A minibinder against a polyketide cyclase

A tryptophan sits among leucines and a phenylalanine on a greasy helical stretch of this target, a polyketide cyclase from a Deltaproteobacteria bacterium. Nearby lie a proline-bearing loop and strands rich in basic side chains. The starting binder, 70 residues long, laid two helices across this surface. All structures and binding effects here were computed, not measured.

Target sequence: MSFSDYHFTTHWKIQAAPEAIYRVLKDGHRYQEWWKPAYVRTEKIGEKKVRALVRALLPYTLKFTTELIREQPPRELELRSTGELEGRGLWVLTPDEGATDVHFYWDVRANKRLLRWLSFLLKPVFKRNHDWVMRQGEPLLQEEVRRRGG

Starting binder: GLEDLSDKQMEEFLERQEKAAEKIFKEIVAELKAKGISIASKEGKKYFRKEFIKRMAKALKKIHKEVAAQ

This is the structural model for those sequences.
Amino acid sequence: MSFSDYHFTTHWKIQAAPEAIYRVLKDGHRYQEWWKPAYVRTEKIGEKKVRALVRALLPYTLKFTTELIREQPPRELELRSTGELEGRGLWVLTPDEGATDVHFYWDVRANKRLLRWLSFLLKPVFKRNHDWVMRQGEPLLQEEVRRRGG
Amino acid sequence: GLEDLSDKQMEEFLERQEKAAEKIFKEIVAELKAKGISIASKEGKKYFRKEFIKRMAKALKKIHKEVAAQ
């Protein structure tokens, strides 16, 4: 088991239909518009590819590219990550009495020497940073869905 | 805070932050080596954590000031 292999699960509850949430999550190039300050820049570099610069509380950034590799609207959205985080992400949206349970599964290897060193020495650095990013995302996603009329 | 930086200033700050982290990491590693202390040991990790946090806080304050002045 490598200190660089990470398996995160996140659960959000969003007051909106899965279709409205799915549209926001699929627009990865717009994360810089609403998921600040964590998503510093997102740039569309292909039909299904987005380059991201992400920051957190600790002194490193993560530069990675996501590619939409499977889409099953409005329930599942799977992405492949390459660059400083390599692996897979999966959004799963389950309706629940007028709201939606949103689960995100993030299975990645950190391909960044500094992060590997810091994670080994300052455990649990990457988990803390990831948790901070995801805690920011829930209310911001709720706001963005409302802003888009959902 | 960082929220008062433009997008361009923010990217400059983040780039300099990371370079500072790498430099400080290497400095602490060299110090532990000179002391004959393994960085993987309990003592080495404790020293690294203390010094890294301290030096990074100082560096980030300086970087923020310089980037914000641009």

Introducing F25L+R49K into the binder raised its predicted affinity, and this variant became the running best. In helix 1, L25 kept the phenylalanine's contact with target W117 but lost target L121. In helix 2, K49 lay against target L122, as the arginine had. The contacts offered no clear reason for the gain.

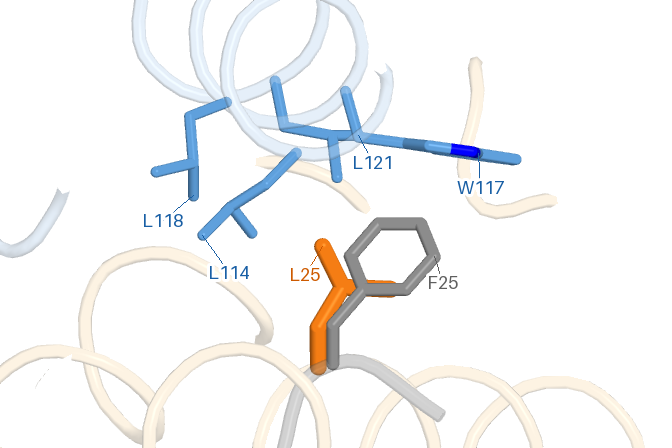
Binder F25L near target W117 and L121, with old side chains gray, new ones orange and target residues blue. Only one of the repeated predictions is pictured each time, with dashes for its possible hydrogen bonds; the description keeps to bonds found in a majority of the models.

When E22Y+L25V+K49S+F52R was introduced into the running best, predicted binding was greatly weakened. No reliable pose emerged. Binder E22, L25 and K49 had touched target L114, W117 and L122, respectively, while binder F52 had rested on target P59 and L118. Putting a charge into that greasy patch while shortening two other side chains was plausibly too costly.

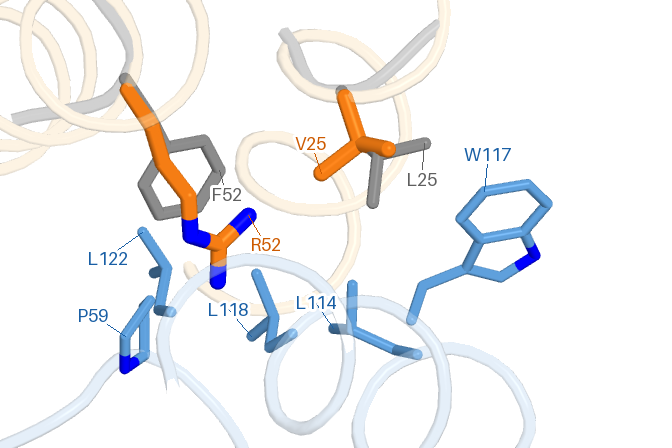
Binder F52R and L25V with target P59, W117 and L118.

E18A+K45Q on the target: probable severe impairment. The complex could not be modelled with confidence. Binder E18 had hydrogen-bonded to target T61 and formed a salt bridge with target K112, and alanine can do neither. That was my main suspect, although the other mutation altered binder K45, which had leaned on target F120.

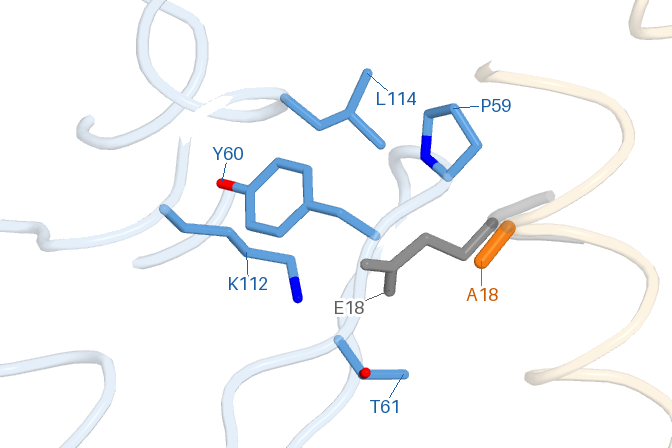
Binder E18A with target T61, K112 and L114.

With E11D+E22Q+I39L+K45N, the binder was expected to bind far less avidly. These looked like mild changes, yet its placement became uncertain. Binder E11 had paired with target R41, and binder E22, I39 and K45 had touched target L114, L121 and F120, respectively. The shorter aspartate and asparagine may have lacked the necessary reach.

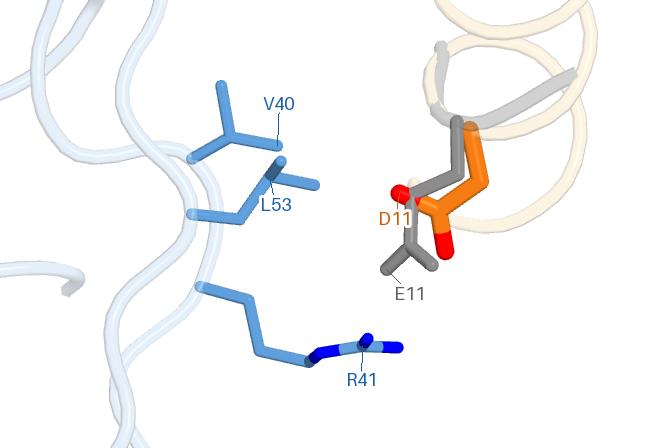
Binder E11D with target V40, R41 and L53.

Q17R+A40S+F52H appeared to impair predicted binding badly, leaving no trustworthy pose. Binder Q17 had rested against target P59, loop residue A40 against target F120, and F52 against target P59 and L118. Each replacement brought more polarity to a nonpolar contact, perhaps stripping water from groups that had no new partner.

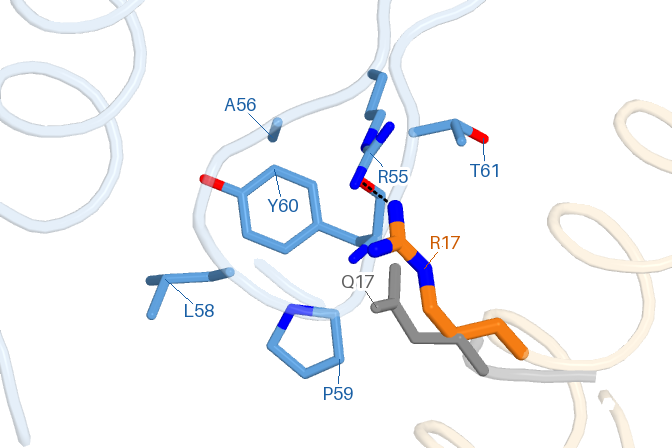
Binder Q17R with target R55, P59 and Y60.

Think of D7W+E11W+E22I+F48N as a major downgrade to predicted binding. No convincing complex formed. The tryptophans removed the acids that had paired with target K36 and R41, and isoleucine replaced the glutamate beside target L114. Binder F48 had nestled among target L118, L121 and L122, a space asparagine would probably fill poorly.

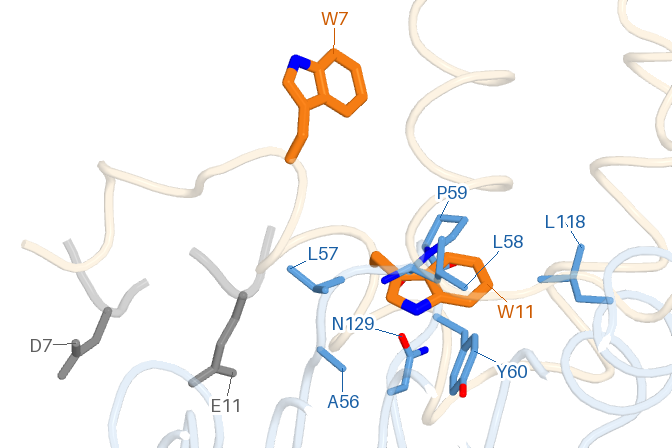
Binder E11W and D7W with target L58, P59 and Y60.

Introducing L2I+E18K+K45R+F52Y lowered predicted affinity sharply. The pose was unresolved, so only the old contacts could guide me. Binder L2 had just grazed target R55, and the changes at binder 45 and 52 were chemically modest. E18K, however, put a positive charge where an acid had paired with target K112, making repulsion a likely contributor.

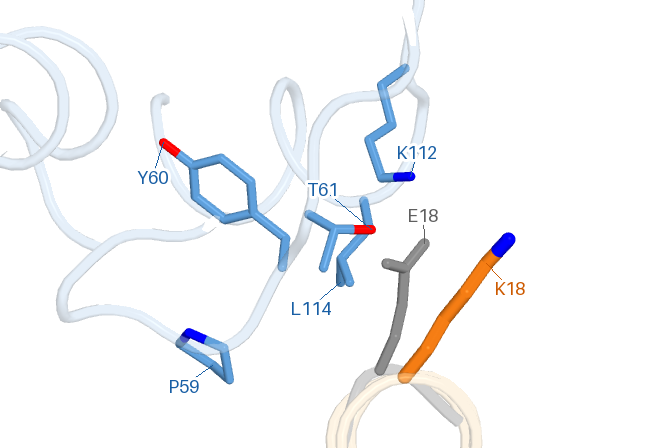
Binder E18K with target T61 and K112.

When E11D+L14R+E18M+F52Y was introduced into the running best, predicted binding fell steeply, with no dependable pose. Binder L14 had lain across target V40, R55 and T61. Adding an arginine there, removing the acid at binder 18 and shortening the one at 11 probably suited this basic surface poorly. The tyrosine also brought a hydroxyl to the greasy patch.

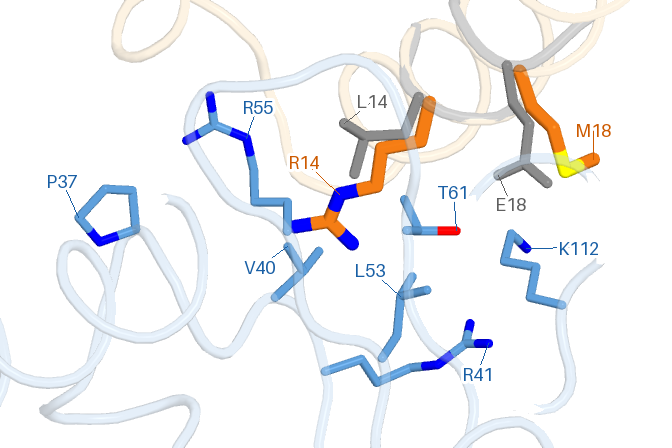
Binder E18M and L14R with target V40, R55, T61 and K112.

Q17M+F48H on the target: probable heavy impairment. The binder could not be placed reliably. Methionine seemed a reasonable neighbor for target P59, which binder Q17 had touched. I suspected the histidine more, since its smaller, polar ring is a poor substitute for phenylalanine among target L118, L121 and L122.

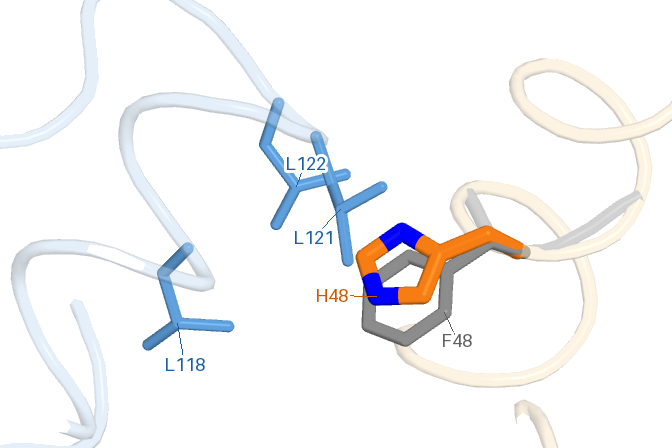
Binder F48H with target L118, L121 and L122.

With L14K+E18D+V29F+K49R, the binder was predicted to bind more avidly, and all four mutations were carried forward. The pose shifted. Binder K14 left its old packing site to hydrogen-bond with target Y60 and the T61 backbone and to pair with target E84. Binder D18 kept the salt bridge to target K112 and traded target T61 for Y60 as its hydrogen-bond partner. Each also sat near a like charge, K14 by target K112 and D18 by target E84.

Binder F29 reached target W117 and L121, where valine had made no steady contact, and the restored R49 touched target L122 and V125. Target R41 released binder E11 and engaged binder D7, M10 and the L5 backbone, while D7 gave up target K36. The added aromatic packing was an attractive explanation, but no mutation was tested alone.

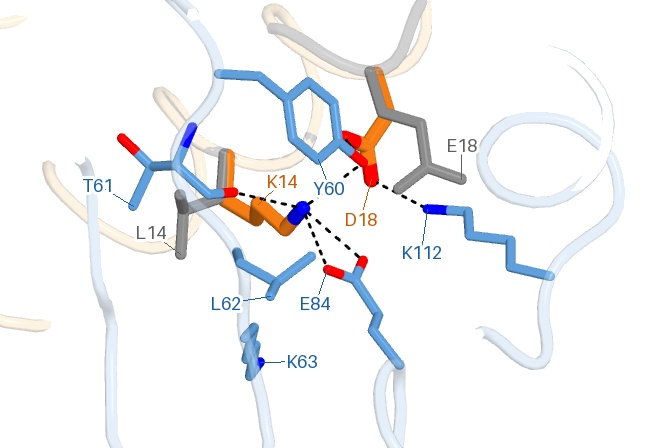
Binder E18D and L14K with target Y60, T61, E84 and K112.

D18S+F52E appeared to damage predicted binding severely. No credible pose remained. Serine removed the binder's charge opposite target K112 and may have lost the hydrogen bond to target Y60. Glutamate put a charge where binder F52 had covered target L118. Either change could have been enough.

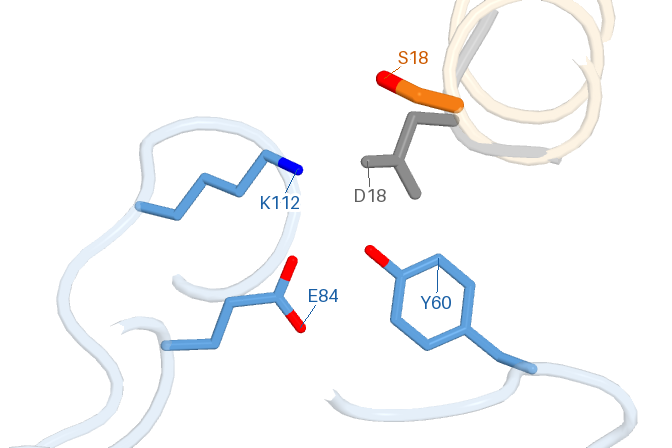
Binder D18S with target Y60, E84 and K112.

Think of E3S+K14L+A21M as a steep downgrade to predicted binding. Binder L14 exchanged the lysine's hydrogen bonds and salt bridge for packing on target L53 and T61. Binder S3 gained a backbone hydrogen bond to target R41, and binder M21 added target L118 to the alanine's contacts with Y60 and L114. Binder I53 lost target L58. The methionine may have crowded the interface, but the contacts did not clearly explain so large a drop.

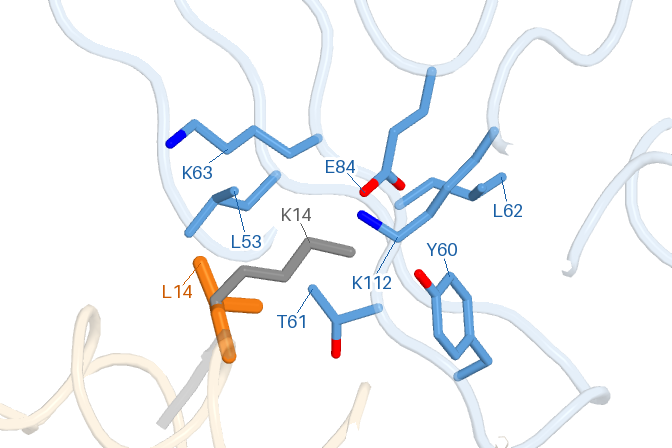
Binder K14L with target L53, T61 and E84.

Introducing L2Y+K14R+L25E+F52Q lowered predicted affinity greatly. Binder Y2 added a hydrogen bond to the target P59 backbone. Binder R14 kept the salt bridge to target E84 but sat close to target K63 and K112. Binder E25 hydrogen-bonded to target W117, while Q52 lost target L118 and only brushed L122. The new polar contacts probably could not repay the loss of hydrophobic side chains.

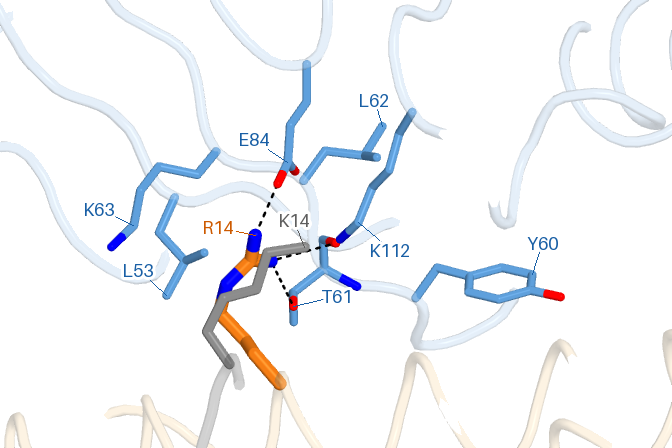
Binder K14R with target K63, E84 and K112.

When F13Y+K14L+K26E was introduced into the running best, predicted binding improved, and this variant took its place. The hydroxyl of binder Y13 allowed a hydrogen bond to target R55, where phenylalanine had only grazed target T61. Binder L14 gave up the lysine's polar contacts and packed against target L53, T61 and K63. Like the lysine it replaced, binder E26 made no steady contact.

New salt bridges joined binder D18 to target K63 and binder E22 to target R113, and the binder E3 backbone bonded to target R41. Making helix 1 more negative may have suited this basic face. Since K14L had now appeared in both a losing and a winning variant, the accompanying mutations evidently mattered.

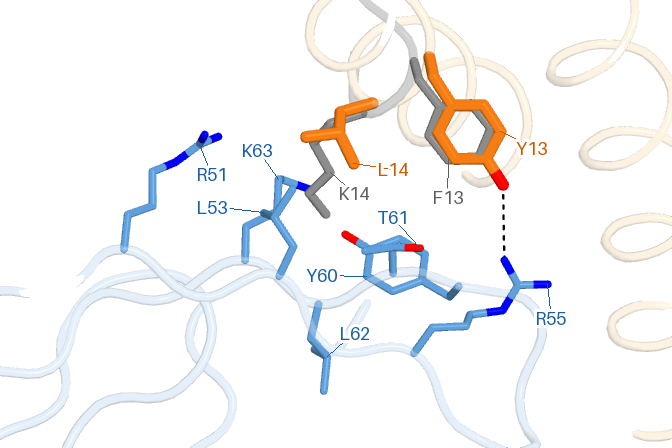
Binder K14L and F13Y with target L53, R55, T61 and K63.

M10V+D18E+F48Y+L60I on the target: probable serious impairment. The pose moved, and target R41 left binder E3, L5 and D7 for E11. Binder E18 regained hydrogen bonding to target T61 and kept K112, but lost the salt bridge to K63. Binder V10 withdrew from target R41 and L53, Y48 kept only L121 of its target leucines, and I60 lost target P59. Thinner packing along both helices was a plausible cause.

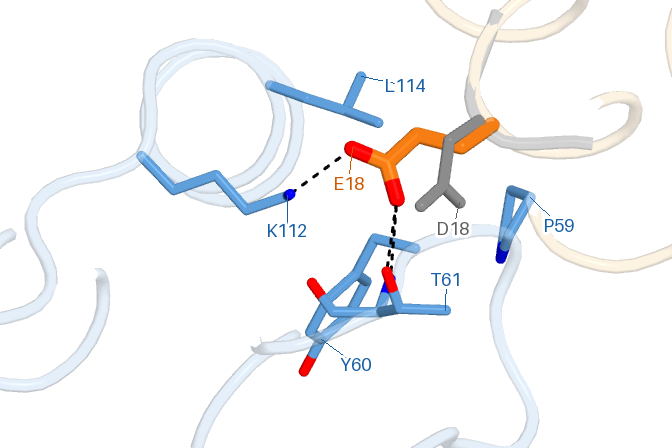
Binder D18E with target Y60, T61 and K112.

With L14W+E26D+A40I+M56F, the binder was expected to bind much less avidly. Binder W14 kept target T61 and K63 but lost L53, and D26 only skimmed target R113. Binder I40 stayed on target F120, while F56 added target Y60 to its contact with P59. The bonds from binder E3, Y13 and D18 to target R41, R55 and K63, respectively, disappeared. The bulkier side chains may have pushed these partners apart.

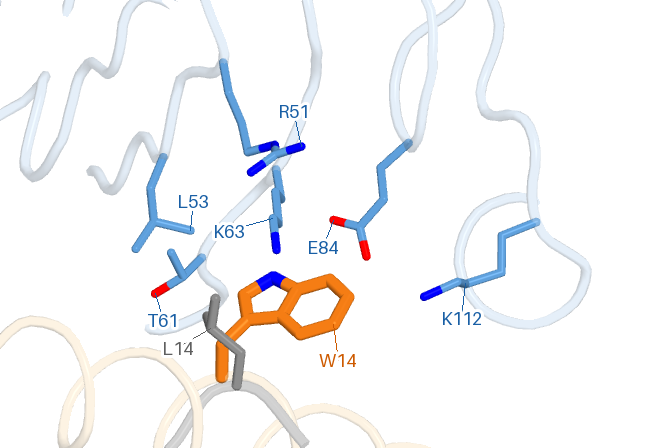
Binder L14W with target L53, T61 and K63.

The best design overall came from the F13Y+K14L+K26E variant. Its modelled interface was confident, and its predicted binding was far better than that of the start. Positions 14 and 49 had returned to their original residues, leaving F13Y+E18D+F25L+K26E+V29F as the net change.

Final binder: GLEDLSDKQMEEYLERQDKAAEKILEEIFAELKAKGISIASKEGKKYFRKEFIKRMAKALKKIHKEVAAQ

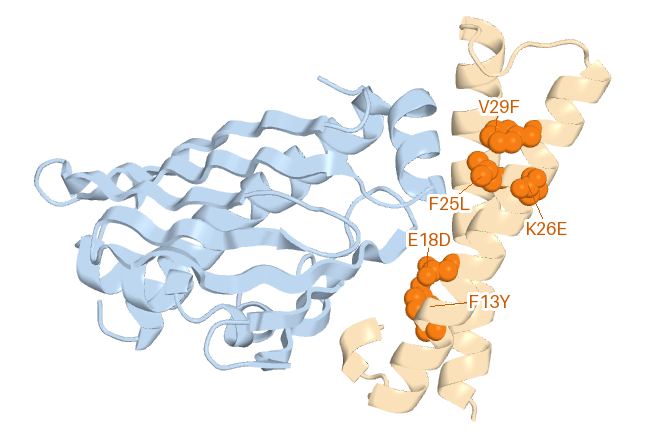
The final complex, with the target pale blue, the binder pale orange and side chains that differ from the start as orange spheres.

The predictions favored a hydrophobic cover for the target's helical patch: binder L25 and F29 on target W117, F48 among target L118, L121 and L122, and F52 on target L114 and L118. Every variant replacing binder F48 or F52 fared much worse, even with tyrosine, though always alongside other mutations. Binder I53, M56, A57 and L60 supplied nonpolar packing around target P59.

On the basic face, they favored an acid at binder 18, with aspartate reaching target K63 and K112 in the final pose, and acids at binder 7 and 22 for target R41 and R113. Tyrosine at binder 13 offered a hydrogen bond to target R55, and leucine at 14 packed on target L53, though lysine had also served there. The changes to avoid, on this computed evidence, were losing the acid at binder 18, putting polar or charged groups into the leucine-rich patch, and adding bulk at binder 14, 21, 40 or 56, where packing already existed.